A minibinder against a phage DNA-binding domain protein

The surface covered by the binder had a helical patch of aromatic and aliphatic side chains, bordered by arginine and lysine, next to a stretch of strand and loop rich in serine. It belonged to a DNA-binding domain protein from an unclassified member of the Caudoviricetes, the tailed phages, and the sequence used may represent only one domain. The binder had 63 residues. None of the designs was made or assayed, and all structures and binding effects are predictions.

Target sequence: MARSKLKDYPDAEYLARCFSYCDSDGSLTWKARPTSHFPDSRASKIWNTKYSGKLAGRTYKNKNGKCYKDVSISNSSYQQHRIVYILHNGTIEKEMQIDHINGDSTDNRIENLRLVDGFENHKNTRRHSNNTSGVTGVSWHSQAGKWNPRIQVDNKYISLGLFSDFSKAVKARKEAEVKYGFHNNHGSERPL

Starting binder: DYYDSDDSEEYQRMREAIALFNAGDFERAHELLKILREEFPDGNEEIDFQYEMYTEALAARLA

This is the structural model for those sequences.
């Protein structure tokens, strides 16, 4: 069953005008946002006076006691780790989720984030969280014990093979990006 | 891993206030945001932003 309830996120260009990313801790800070993000220049001045240069969002605890970071954009809530992923990779492939490798859901450094299949349960996700990726479209295949680069073309995921060597998996992904014209893929038309 | 707070009481009440303001019920919209800011002091930036915009708009109408 598809997860049709996953909300649409602002595109990478919009997000890049909102946030700067801190390499050392994965935090997001508000930039001065353009007036086009607001109904008029008065609204943009009010917003930017208060929030430009300030740490974005908040930490919240879900019903299972696990802490996450969110942020509000235009009357909607967004998960910061998904924003961080989009800022680095251009988009999130349809029906995929972003998992925290070390199990700390407030640690949004890009090297702690990995793309996982949204149909997998928490136990499968926990197994994946013990294996580092940080590279777009390269994930750990737990049954094979290998790295599985994949690329989305026309709303379909194409497996690029199974690799014990992470560097080879990354290379296969990069070559596929060239072969399929990834910057023209439906989810990555305007990357950062 | 997935969480969507758009269905939370905080966001539903924020959207209600915005709808009231857009419908011309400025005083009720402003009061709802005031209450919401007090109930969620670690709240989202949009509530704070909307409250400040509505405070200024309401003051201009009453002056």

In the starting model, the binder's acidic N-terminal loop lay along the target's strands, its first helix met the loop around target N75, and its third helix crossed the helical patch. Each design was built from the best so far, called the incumbent, and compared with it. Swaps always refer to the binder, and target residues are identified as such.

1. N44→A + E46→G + F49→M was predicted to bind far more weakly than the starting design. Binder loop residue N44 had hydrogen-bonded to target S72. In the third helix, E46 had rested against target S74 and N75, and F49 against target F38, A43, I46 and W47. The variant could not be placed reliably, so its contacts were unknown and no single swap could be blamed.

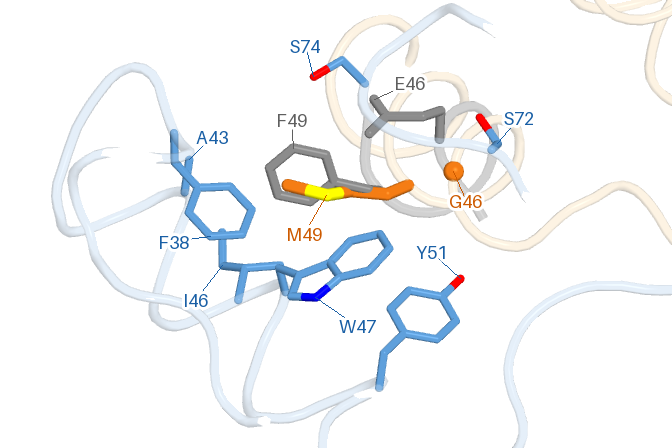
F49→M and E46→G near target F38, W47 and S74, with old side chains in gray, new ones in orange and target residues in blue. Here and below, any dashes link polar atoms that lie close in one sampled model; the text goes by what most predictions agree on, which may be fewer bonds.

2. D6→N + E46→M + F49→L was also expected to reduce affinity greatly. Binder D6, in the N-terminal loop, had formed a salt bridge with target K7, which neutral asparagine cannot do. Methionine lacked the hydrogen-bonding carboxylate of E46, and leucine the broad ring of F49. Any of these losses might have mattered, but no dependable model of the complex emerged.

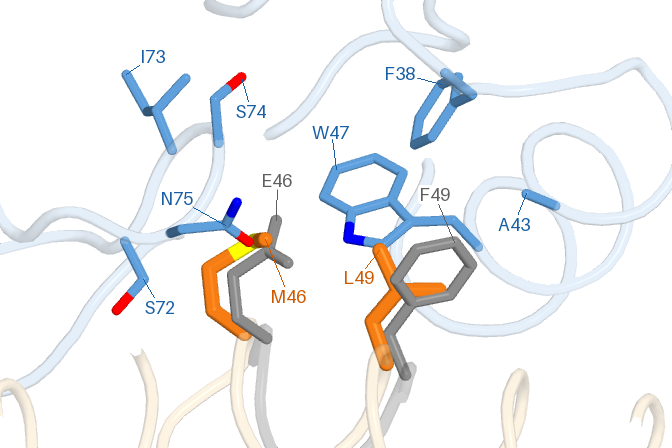
F49→L and E46→M beside target F38, W47, S74 and N75.

3. Y3→D was computed to be unfavorable. The binder's tyrosine had lain against target Y60 and made a backbone hydrogen bond to target Q79, whereas aspartate found no lasting partner. Binder D4 and D6 also lost their salt bridges to target K7, and S5 its bond to target S77. The ring seemed to have helped hold the whole loop in place.

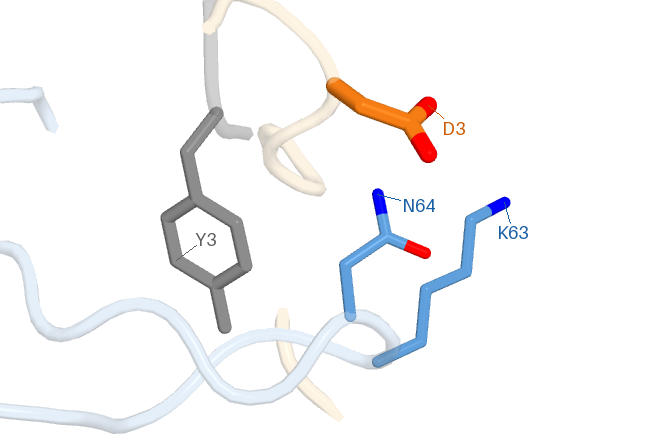
Y3→D near target K63 and N64, with the old binder laid onto the new pose.

4. Y3→E was predicted to bind much more weakly, and left the binder's placement uncertain. Although longer than aspartate, glutamate likewise offered no flat face to target Y60 and added charge to an already acidic loop. The two results argued against an acid here, without explaining why the longer one fared worse.

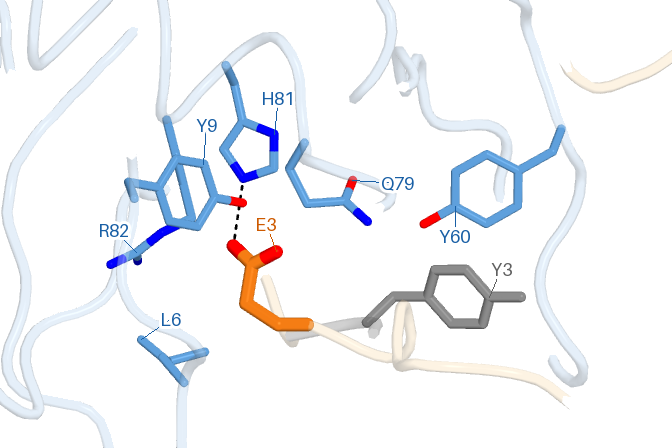
Y3→E among target residues including Y60, Q79 and H81.

5. E46→K was computed to be strongly unfavorable, with no convincing bound arrangement. The binder's glutamate had hydrogen-bonded to the backbone of target S74. Lysine cannot accept hydrogen bonds as a carboxylate does, and it brought positive charge toward a surface with several basic residues. As a lone swap, it marked position 46 as sensitive.

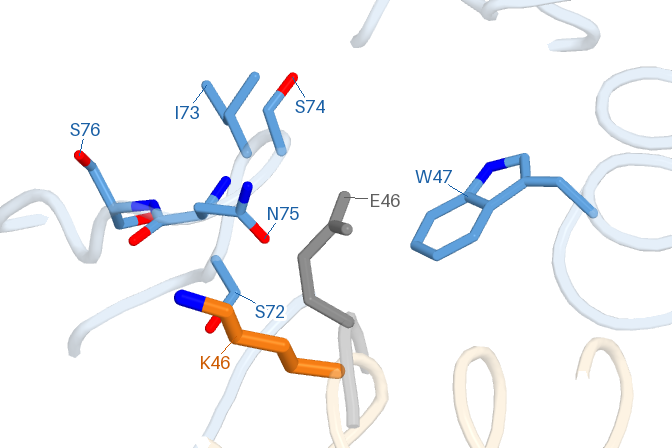
E46→K beside target W47 and the stretch from S72 to S76.

6. N44→A + E52→D + A60→E was predicted to bind more tightly and became the incumbent. Alanine gave up the hydrogen bond to target S72, while the shorter D52 kept the salt bridge to target K50. Near the end of the third helix, E60 formed a salt bridge with target R42 where alanine had made no regular contact. Binder R37 also ceased to sit near the like charge of target K50, although E46 lost its bond to the target S74 backbone. Better charge pairing was a plausible explanation, but the swaps' contributions could not be separated.

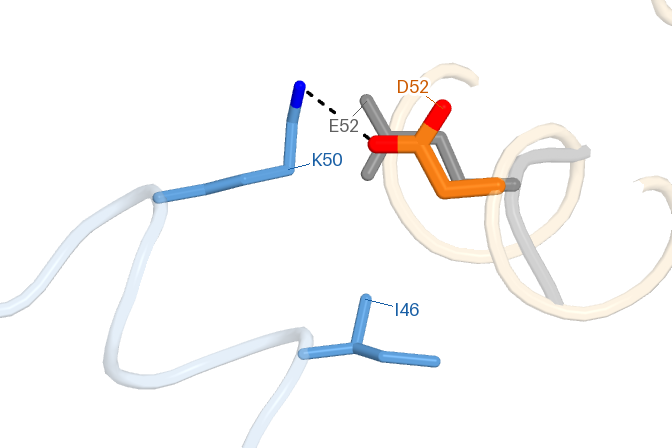
E52→D with target I46 and K50.

7. S5→L was expected to enhance affinity and was carried forward. In the binder's N-terminal loop, serine had touched target Y60 and hydrogen-bonded to target D70 and S77. Leucine relinquished those bonds and settled against target Y60 and D70. Covering the aromatic ring with a larger nonpolar group was probably worth more than hydrogen bonds that water could also supply.

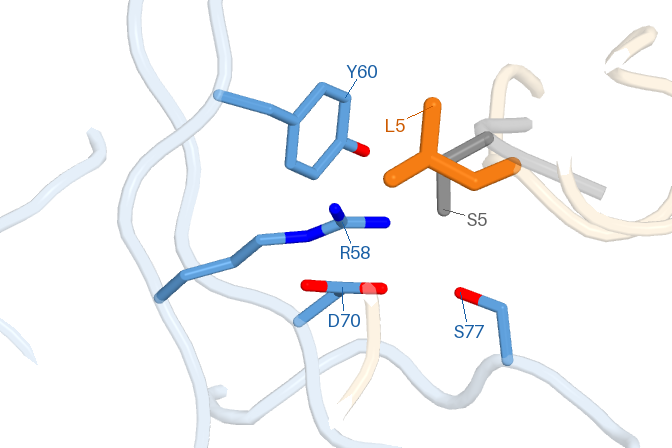
S5→L with target R58, Y60, D70 and S77.

8. D52→E + E56→K + E60→D, all in the third helix, was predicted to bind far more weakly. The acids at binder positions 52 and 60 still paired with target K50 and R42, respectively, and E52 now touched target I46. K56 kept the glutamate's contact with that isoleucine but also lay against target R42. Placing lysine next to arginine was a likely cost, though it was not tested alone, and binder D6 and D48 lost some contact as well.

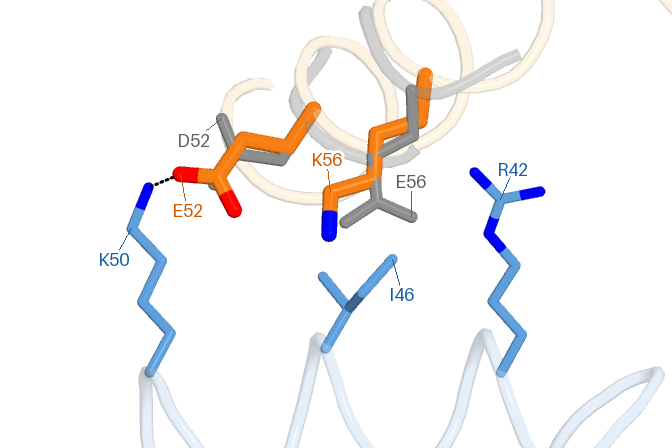
D52→E and E56→K with target R42, I46 and K50.

9. Y3→F + I18→F + A44→R was expected to reduce affinity. Binder F3 lay against target Y60, Y68, D70 and Q79, keeping its backbone bond to Q79 but not to Y60. In the first helix, F18 touched target N75 as isoleucine had. R44 gained a salt bridge to target D70 but pressed against target R58. That repulsion, or the loss of the bond from binder R15 to the target N75 backbone, may have outweighed the added contact.

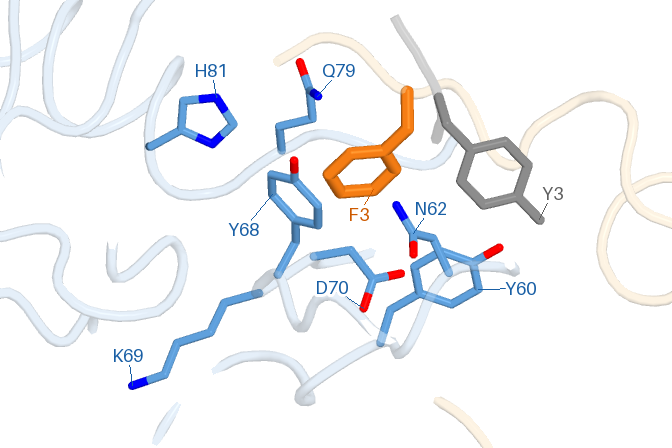
Y3→F among target residues including Y60, Y68, D70 and Q79.

10. D1→E left predicted affinity essentially unchanged, and the incumbent stayed. The binder's first residue lost a hydrogen bond to target H81 and instead only grazed target N64 and Y68. Chain ends are often mobile, which may explain why that bond counted for little.

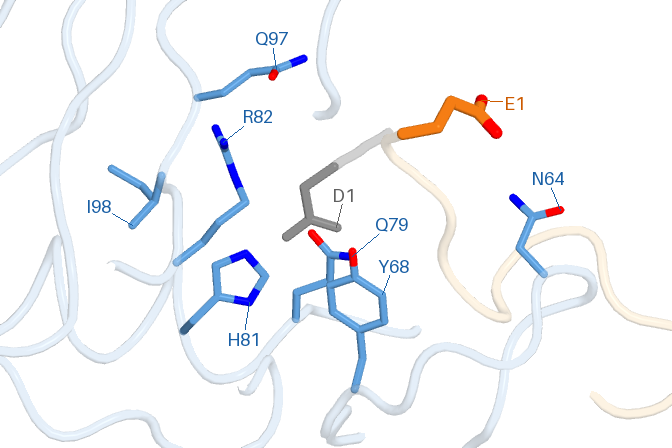
D1→E near target N64, Y68, H81 and Q97.

11. A44→N was computed to be about neutral and was not retained. Alanine had only brushed target R58 and S72, and asparagine restored the original hydrogen bond to S72. Meanwhile, a backbone bond to target R58 passed from binder D42 to G43. This reversal suggested that the gain in design 6 owed more to its other swaps.

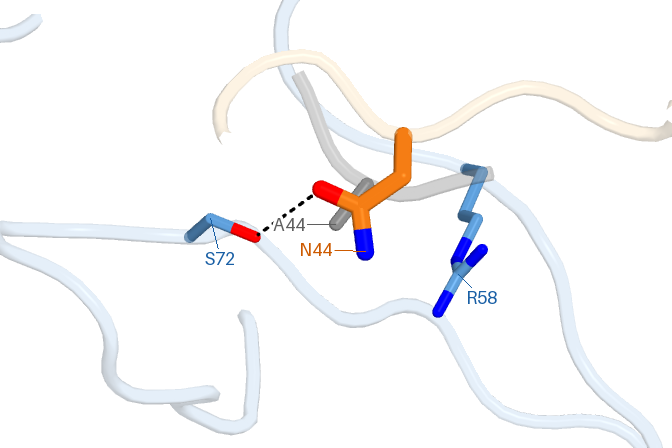
A44→N with target R58 and S72.

12. Y2→H + D6→Y + D48→V was predicted to bind much more weakly. Binder Y2 had contacted target K5 and Q97, D6 had nestled against target S76 and S77, and D48 in the third helix had touched target K50. Removing acids from a binder facing a basic surface could have been costly, as could the bulk at position 6, but the model was too uncertain to tell.

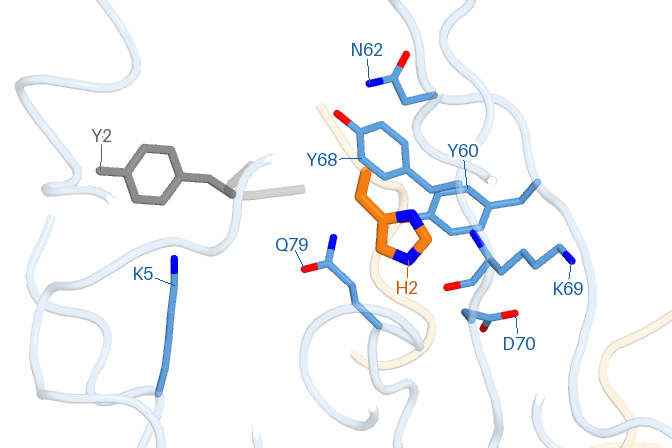
Y2→H near target K5, Y60, Y68 and Q79, with the variant laid onto the earlier design's pose.

13. D4→H + D6→S + E60→A was computed to be highly unfavorable. Binder H4 lost the aspartate's contact with target Q79. S6 only skimmed target K7 and S77, whereas D6 had bonded to the S77 backbone, and A60 abandoned the salt bridge to target R42. Every swap removed a carboxylate, consistent with a general preference for negative charge.

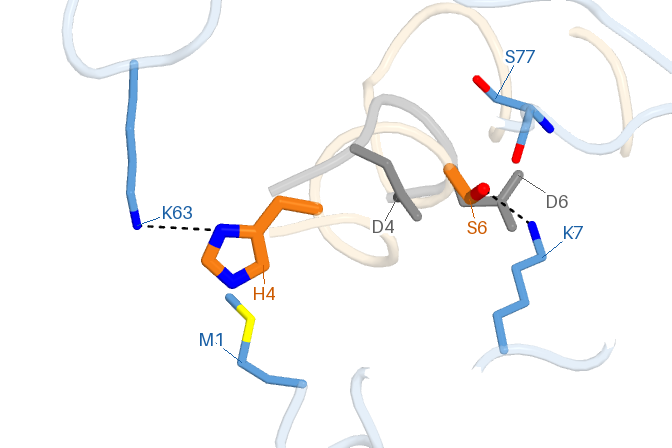
D4→H and D6→S near target M1, K7, K63 and S77, with the old binder laid onto the new pose.

14. E10→K was expected to reduce affinity sharply. In the binder's first helix, glutamate had formed a salt bridge with target R58, and lysine put a like charge beside that arginine. Binder D6 also lost its hold on target S76 and S77, and a regained bond from E46 to target S74 did not compensate. This single swap was the clearest evidence for the value of a particular charge pair.

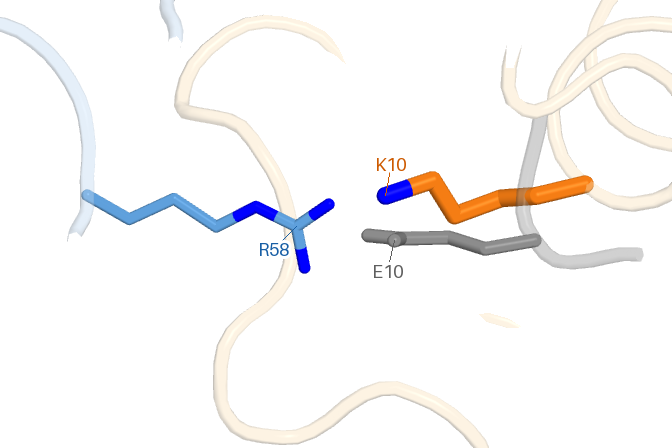
E10→K facing target R58.

15. Q50→N was predicted to bind more tightly and became the incumbent. Both amides hydrogen-bonded from the binder's third helix to target N75, so the visible gain lay nearby, where binder E46 now touched target W47 and S72 and hydrogen-bonded to the serine. The shorter side chain may have let the glutamate seat more closely.

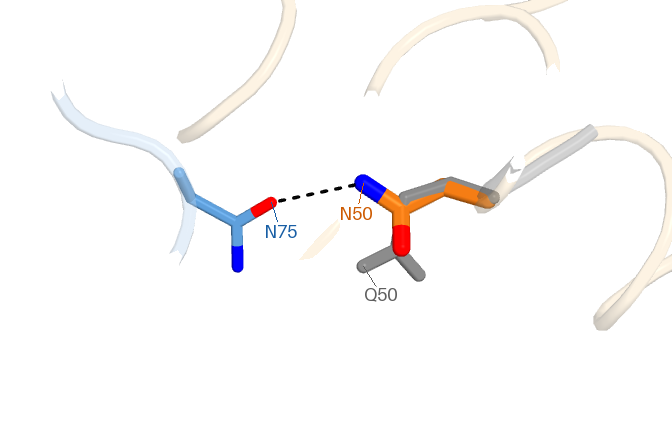
Q50→N with target N75.

16. F49→M was computed to be strongly unfavorable. The binder's phenylalanine had occupied the patch formed by target F38, A43, I46 and W47. With methionine the binder shifted, and the side chain lay against target W30, W47, Y51 and S72 instead. Despite new contacts elsewhere, binder D4 lost its salt bridge to target K7 and M14 left target N75. A flexible nonpolar chain apparently could not fix the binder's position as the rigid ring had.

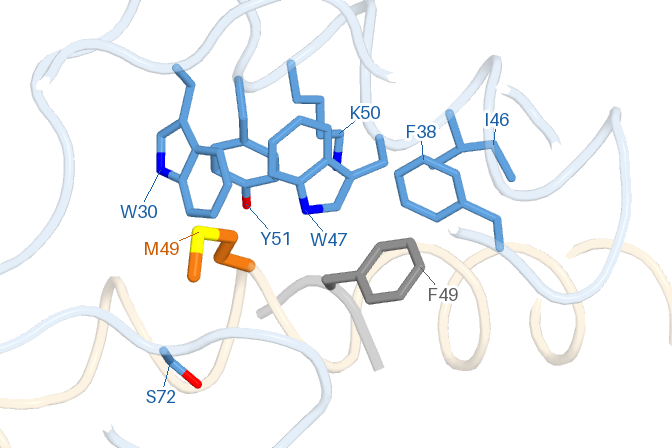
F49→M with target residues including W30, F38, I46, W47 and Y51.

17. L62→N was predicted to bind about as tightly as the incumbent and was not adopted. Neither side chain, at the far end of the binder's third helix, made persistent contact with the target, which fitted the lack of effect.

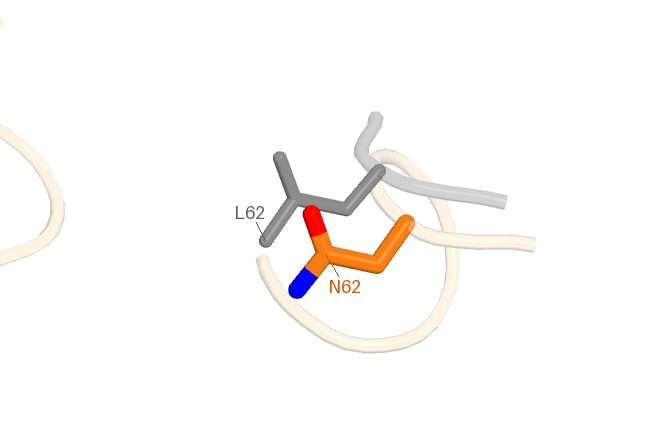
L62→N, with no target residue close enough to be drawn.

18. Y3→D + F40→Y + F49→M was expected to reduce affinity greatly and gave no trustworthy placement. Binder Y3 had held target Y60, N62 and Q79, and F49 the hydrophobic patch, while loop residue F40 had stood clear of the target. The swaps at 3 and 49 had each been computed to be unfavorable alone, so little could be inferred about F40→Y.

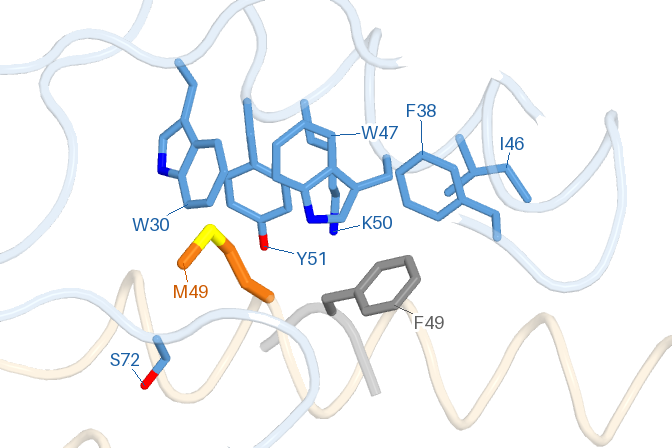
F49→M near target F38, I46, W47 and Y51.

The best design overall was design 15, which carried S5→L + N44→A + Q50→N + E52→D + A60→E. It was predicted to bind far more tightly than the starting binder, and its interface was modelled with confidence.

Final binder: DYYDLDDSEEYQRMREAIALFNAGDFERAHELLKILREEFPDGAEEIDFNYDMYTEALAERLA

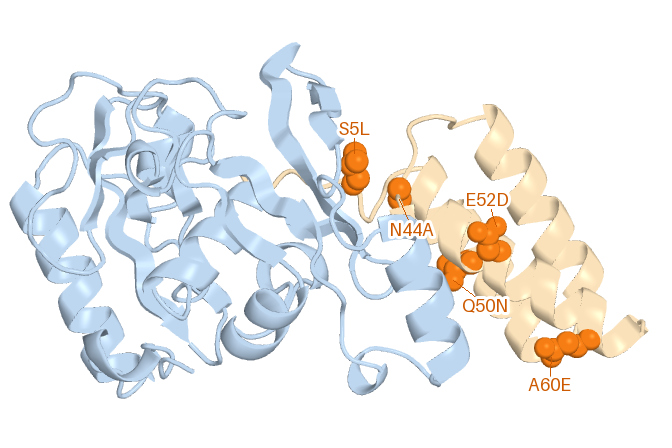
The whole final complex, with the target in pale blue, the binder in pale orange and side chains that differ from the start as orange spheres.

The predictions favored a binder with an aromatic ring at position 49, seated on target F38, A43, I46 and W47. Beside it, they favored glutamate at 46, hydrogen-bonded along target S72 to N75, and the short amide of asparagine at 50. In the N-terminal loop, they favored tyrosine at 3 and leucine at 5, both near target Y60. Binder Y11, M14 and E45 also made up part of the interface but were never varied.

Around these contacts, the models favored acids facing the target's basic residues: binder E10 with target R58, D4 and D6 with target K7, D52 with target K50, and E56 and E60 with target R42. Of these, only E10 was tested alone. The conservative swap at 1, alanine or asparagine at 44, and the swap at 62 made little difference. The changes to avoid, by prediction, were lysine at 10 or 46, an acid at 3 and methionine at 49. Combined swaps also cautioned against removing the loop's acids or placing positive charge next to the target's arginines.